Side-chain choices in a minibinder for a HEPN AbiU2-like protein

An exposed strand edge beside a patch of aromatic and aliphatic side chains poses a double problem: a binder has to satisfy the backbone's hydrogen bonds while fitting its own side chains against the neighboring surface. That is the site here, on a HEPN AbiU2-like domain-containing protein from Pseudomonadota, and the binder is a 64-residue miniprotein. All structures and binding effects below are computed predictions, not experimental measurements.

Target sequence: MSALSNYNRQIHLMRQIHEASYYISKAEELGHPHLWNSYFAILDFLGYFKSALNSYAKCFVEVGKGRSKLEASSIFKSEPAYLEQHKKIMDLRHTYVAHNDENEFESVTVHEEDAPGELMLHLQYKISFPFDRLYELRKLIRIVELHIVDRQKGHLAAIGREVGKPVRVLEGNEL

Starting binder: PSLEELYEILLIIRMTGKDGTKAKLKETLPLGADFSDAFKEVESQFDGFTSIQFEITIRPKKKN

Folding the sequences together gives this model.
Amino acid sequence: MSALSNYNRQIHLMRQIHEASYYISKAEELGHPHLWNSYFAILDFLGYFKSALNSYAKCFVEVGKGRSKLEASSIFKSEPAYLEQHKKIMDLRHTYVAHNDENEFESVTVHEEDAPGELMLHLQYKISFPFDRLYELRKLIRIVELHIVDRQKGHLAAIGREVGKPVRVLEGNEL
Amino acid sequence: PSLEELYEILLIIRMTGKDGTKAKLKETLPLGADFSDAFKEVESQFDGFTSIQFEITIRPKKKN
Repeated sequence: MSALSNYNRQIHLMRQIHEASYYISKAEELGHPHLWNSYFAILDFLGYFKSALNSYAKCFVEVGKGRSKLEASSIFKSEPAYLEQHKKIMDLRHTYVAHNDENEFESVTVHEEDAPGELMLHLQYKISFPFDRLYELRKLIRIVELHIVDRQKGHLAAIGREVGKPVRVLEGNEL
Repeated sequence: PSLEELYEILLIIRMTGKDGTKAKLKETLPLGADFSDAFKEVESQFDGFTSIQFEITIRPKKKN
């Protein structure tokens, strides 16, 4: 398998982890309860966290023919604490993308109160957020980003050896 | 009548500190109210926290 083929099989991981890094940074900026002045402020925070969570998780999920995924047991082999945090993060992602109203952390219900002369409906939104997962996800994204960057540097070096000249990647580095 | 005249918000906040200590705040607020003071009040009771749970209930105001 050529070095270019190896580089190409994993390039999507660079996109996913960079997006996760951006989203988790935004979530951390908004993740201060004393700043939550409305329901929409809370939704903004949760939206960025969920985006970070999903982008991170995509690094470990099958993508399709010609693409590789990461193996968490390999990355965190010597770090059981990080592997355990990774498993909690993946379970959390599963919860957030589970069926519509089966999200343990977010629900909406209607409670009826039949009073004289009217029926009263109470709309209840229940939200629970484990802040430890926010800080754990930031750490995991950083570790995985470094791993992916190191692997891709290795593939670029291998391409250079195969073709006998330097390799330069042209991209929108200012995105 | 506007929705603000017909409805109110019940906000319940539960926070767990790093030592496992818990606090709860229950506030009735008008629609469009700024939630930040309620969150600040609960957060101020801790030197760091591990989790937050909150409930936002949109309900009709009492007529009497």

The binder's third strand runs along target residues L123 to D132, pairing backbone to backbone. Its first helix lies across target residues P33 to Y39 and reaches I42. Each trial is compared with the baseline, meaning the best design so far.

The first trial is S36M, in the binder's first helix, where serine rests against target N37 and shares a backbone hydrogen bond with target W36. The mutation is predicted to destabilize the complex and is dropped. The variant has no reliably modelled binding position, so it is only a guess that the longer methionine lacks room where the backbones come so close.

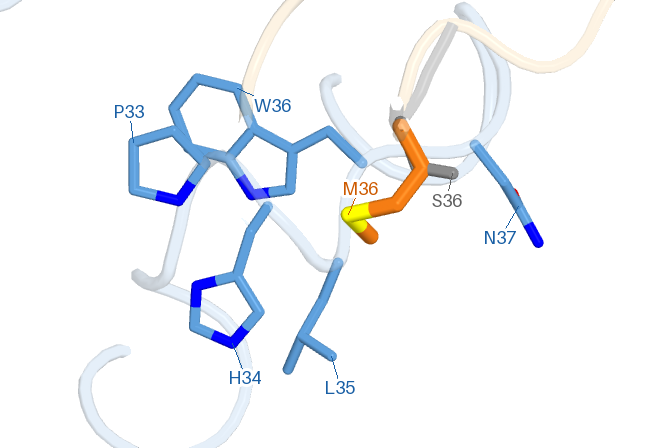
S36M near target P33, H34, L35, W36 and N37, with the variant overlaid on the earlier pose, the old side chain in gray, the new one in orange and the target in blue. The close-ups each come from a single predicted structure, whose polar contacts are dashed; the discussion ignores those that don't recur across predictions.

F54Y adds a hydroxyl to a ring on the binder's third strand. The phenylalanine packs against target I42 and I127, and its backbone pairs with I127. This ranks worse, and the binder cannot be placed with confidence. A plausible cost is pushing a polar group into a hydrophobic spot with no partner for it.

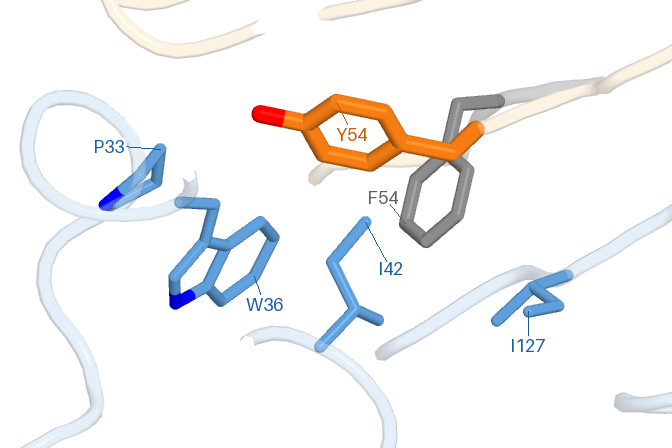
F54Y, overlaid on the earlier pose, among target P33, W36, I42 and I127.

F39L/F54L trims that same ring together with binder F39, which reaches from the helix to target P33, W36 and I42. The pair ranks about the same, so the baseline stays. L39 keeps P33 and W36 but loses I42, while L54 keeps I42 and trades its packing on I127 for W36. Binder E55 also loses its hydrogen bond to target Q124. The mutations may each be neutral, or their effects may cancel.

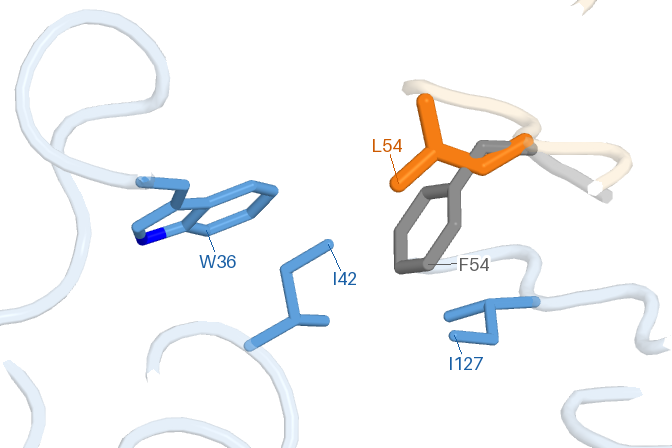
F54L with target W36, I42 and I127.

In K40F, a helix lysine that leans on target H34 becomes aromatic. The prediction is essentially unchanged, and lysine is retained. Phenylalanine touches the same histidine and nothing new, which suggests that the extra hydrophobic surface has little to work with here.

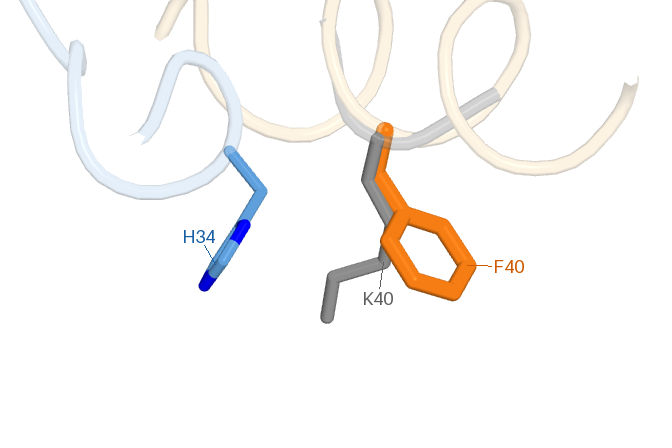
K40F beside target H34.

D34E lengthens the loop residue just before the binder's helix, an aspartate in contact with target N37. The result is a predicted loss, with no trustworthy pose to inspect. Since the charge is preserved, length or local conformation is the likelier issue. Aspartate often caps the start of a helix, a job glutamate does less well, although the contacts do not establish that role here.

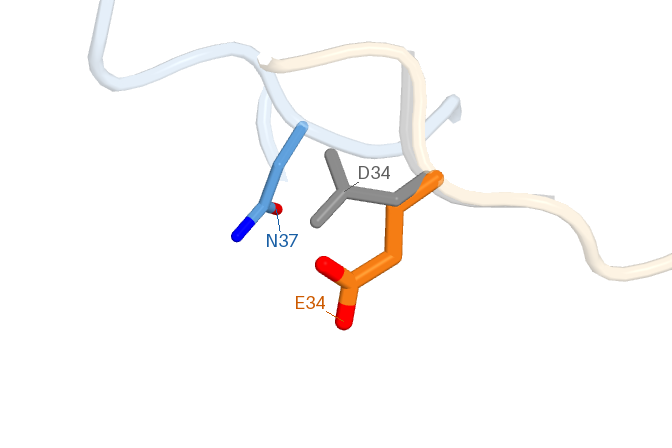
D34E beside target N37.

F54I puts an aliphatic, beta-branched side chain where the binder's phenylalanine meets target I42 and I127. It brings a large predicted gain and becomes the baseline. I54 keeps the backbone bond to I127 and packs against W36 and I42. Leucine reached those same partners in F39L/F54L, so the contacts alone do not account for the gain. Isoleucine's preference for strand conformations may steady the pairing, and its compact shape may fit beside W36 better than a ring does.

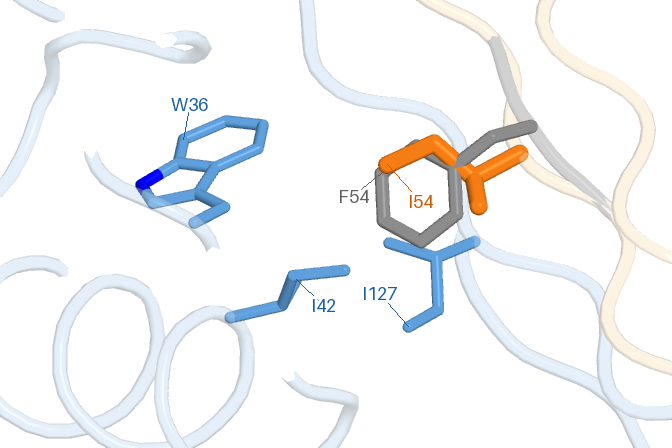
F54I with target W36, I42 and I127.

The next trial, T50S/E55I, changes the binder's strand on either side of I54. In the baseline, T50 makes a backbone hydrogen bond with target F131 and rests against D132, while E55 hydrogen-bonds to target Q124 and lies along K126. The pair is predicted to improve binding, and both mutations are carried forward.

S50 has backbone bonds to F131 and D132, plus a side-chain hydrogen bond with D132, and I55 packs against Q124 and K126. Elsewhere, binder K18 meets target Y135 and binder I52 shifts from target P33 to F129, while binder M15 leaves P33 and binder S36 loses its backbone bond to target W36. A small hydroxyl probably suits the aspartate, and isoleucine can cover the aliphatic stems of glutamine and lysine, but neither mutation can be credited alone.

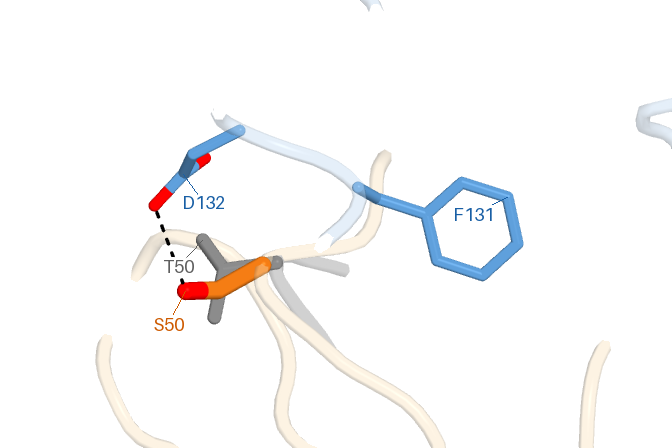
T50S with target F131 and D132.

I56T keeps the branching of a binder strand residue but makes it smaller and polar. The isoleucine packs against target Y39 and pairs with the backbone of Y125. The variant is inferior by the score. T56 holds the backbone bond but no longer reaches Y39, and binder T57 loses a hydrogen bond to target Q124. New hydrogen bonds, from binder S36 to target W36 and from binder Q53 to target S128, do not compensate, which suggests that nonpolar cover for Y39 matters.

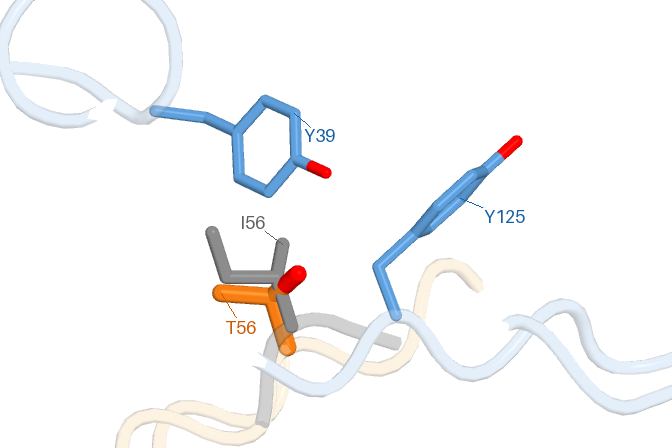
I56T with target Y39 and Y125.

D34H/F39L combines changes at the binder aspartate beside target N37 and at the helix ring spanning target P33, W36 and I42. It ranks far worse. The new histidine still touches N37, but L39 retains only P33, and binder I52 slips from target F129 back to P33. Leucine at 39 was tolerated alongside L54, so any cost of the shorter side chain may depend on its neighbor. The histidine could also be responsible.

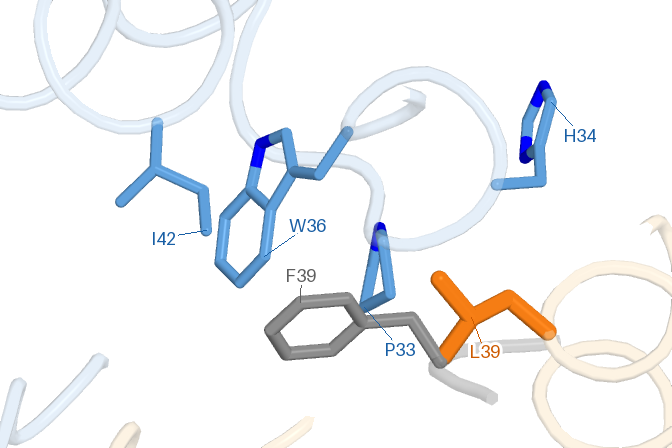
F39L with target P33, H34, W36 and I42.

I52F/I54W enlarges neighboring side chains on one face of the binder's strand. I52 contacts target W36, F129 and F131, and I54 contacts W36 and I42. The combination is predicted to impair binding severely, and no dependable bound arrangement emerges. Crowding around W36 is a reasonable inference, consistent with the other rings tried at 54, though the two mutations are not separated.

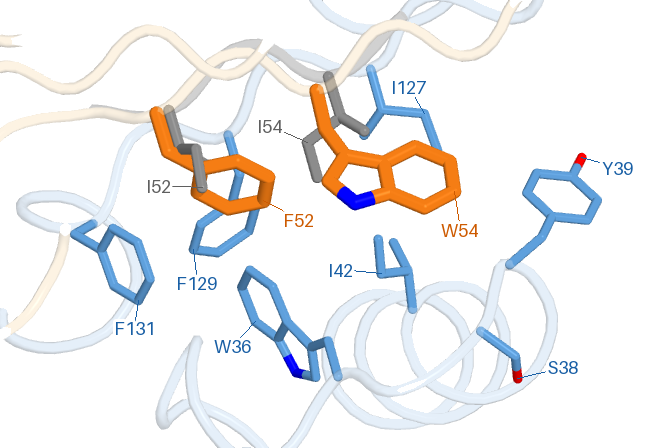
I52F/I54W among target W36, S38, Y39, I42, I127, F129 and F131.

F49L sits in the loop leading into the binder's third strand, where phenylalanine touches target P33 and F131. This mutation is predicted to stabilize the complex and joins the baseline. Leucine keeps both partners, and its backbone gains a hydrogen bond to target Y135. Binder M15 and I52 return to P33, and the backbone bond between binder S36 and target W36 is restored. The smaller side chain seems to let this end of the interface settle more closely.

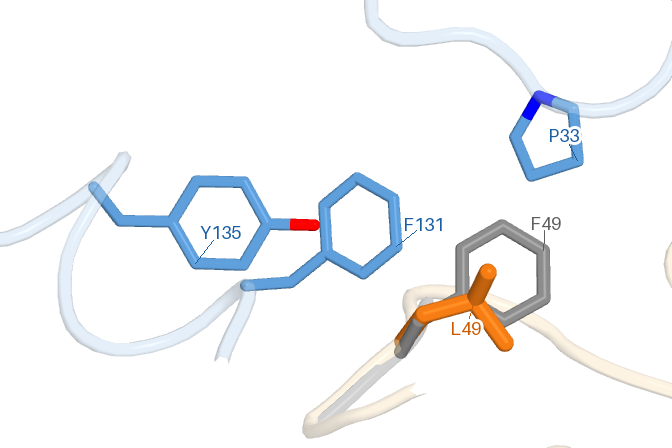
F49L with target P33, F131 and Y135.

A33T/I54L alters a binder loop alanine that only grazes target N37, along with the isoleucine packed against target W36 and I42. A predicted loss follows. T33 remains marginal, while L54 keeps its backbone bond but now packs against I127 in place of W36 and I42. That shift makes position 54 the likelier cause, although a cost from threonine cannot be excluded. Leucine and isoleucine are the same size, so the branch point may be what matters.

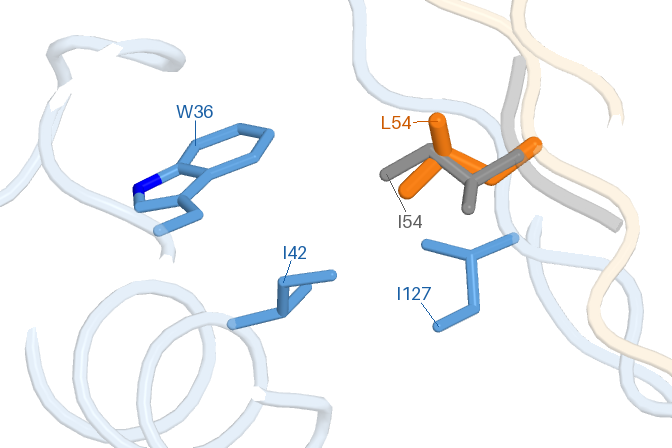
I54L with target W36, I42 and I127.

K18I/D34S removes charges from two binder loops, where K18 contacts target Y135 and D34 contacts target N37. The variant ranks level with the baseline and is not kept. Each new side chain merely brushes the old partner, and binder S36 gains a hydrogen bond to the backbone of target H34. Unless the effects offset each other, neither charge is essential. Serine, like aspartate, is short and caps helices well, which could explain why it appears tolerated where glutamate is not.

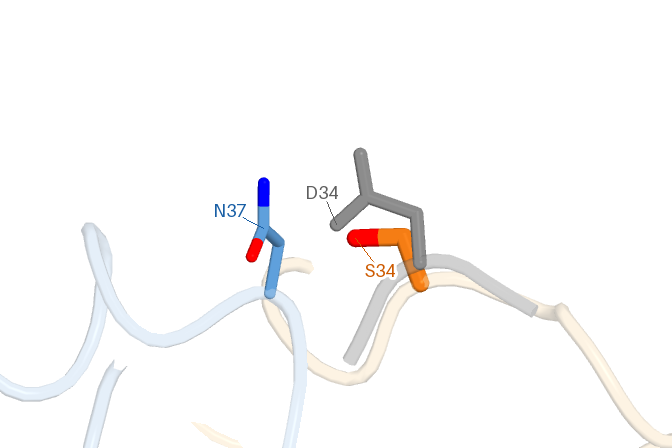
D34S beside target N37.

E43D shortens a glutamate on the binder's helix that packs against target P33 and H34 and hydrogen-bonds to both the backbone and the side chain of H34. It is predicted to impair binding. Aspartate keeps P33 and the bond to the histidine side chain, but loses the backbone bond and the packing on H34. The extra methylene apparently gives the reach needed to engage the whole residue, and a new contact between binder P60 and target H122 does not make up for it.

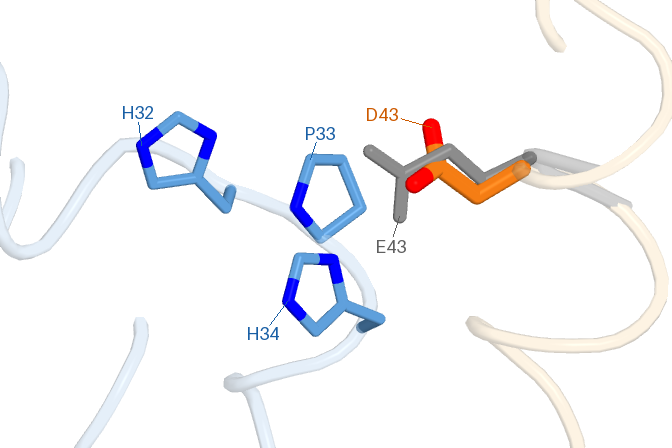
E43D with target H32, P33 and H34.

With L49V, the trial shrinks the binder leucine that touches target P33 and F131 and bonds through its backbone to Y135. Valine ranks worse. It keeps only F131, and binder E43 also loses its packing on target H34. Taken with F49L, this suggests a preferred size, long enough to bridge P33 and F131 but less bulky than a ring.

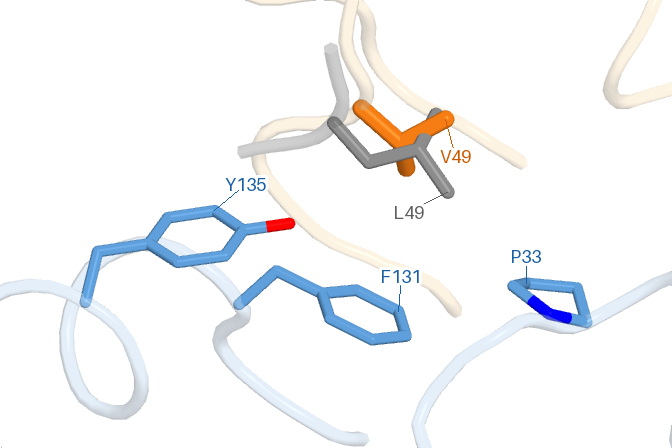
L49V with target P33, F131 and Y135.

T57N exchanges one polar strand residue for another, where the binder's threonine hydrogen-bonds to target Q124. There is no appreciable predicted change, and threonine stays. Asparagine loses that bond and only skims target H122, L123 and Q124, so the bond probably contributes little.

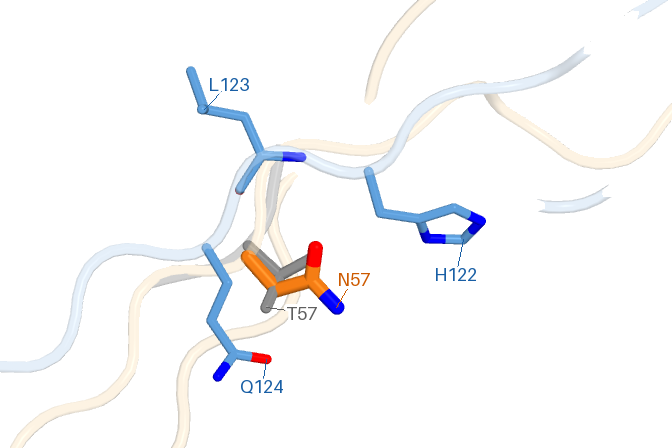
T57N with target H122, L123 and Q124.

The best design in the series carries F49L/T50S/F54I/E55I. It ranks far better than the start, and its interface is modelled with confidence.

Final binder: PSLEELYEILLIIRMTGKDGTKAKLKETLPLGADFSDAFKEVESQFDGLSSIQIIITIRPKKKN

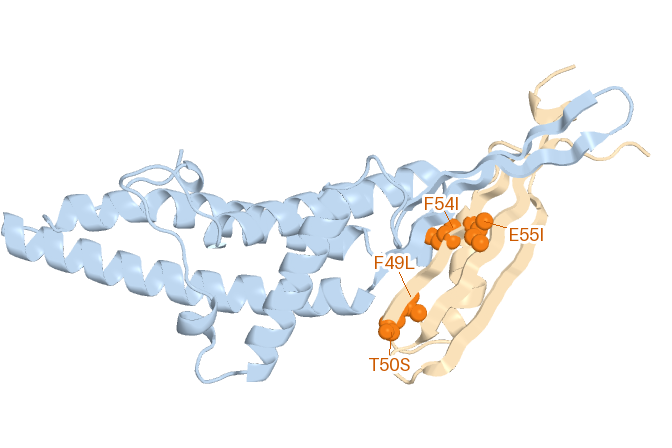
The final complex, with the target in pale blue, the binder in pale orange and the side chains of F49L/T50S/F54I/E55I as orange spheres.

For this target, the predictions favor a binder strand paired along target L123 to D132 through positions 50, 52, 54, 56 and 58, with medium-sized aliphatic side chains facing the hydrophobic patch. Isoleucines at binder 52, 54 and 56 cover target W36, Y39, I42, F129 and F131, and leucine at 49 bridges target P33 and F131. Serine at 50 and isoleucine at 55 are favored as a pair. On the binder's helix, the best design keeps F35 against target N37 and S38, F39 over the hydrophobic patch, a small residue at 36, and a glutamate at 43 long enough to reach the backbone of target H34. A short polar residue appears to suit binder position 34, while 18, 40 and 57 look more permissive.

The predictions argue against aromatic bulk at binder 49 and 54, or at 52 and 54 together, and against longer side chains at 34 and 36. They also disfavor shortening 43, going as small as valine at 49, or putting a small polar residue at 56.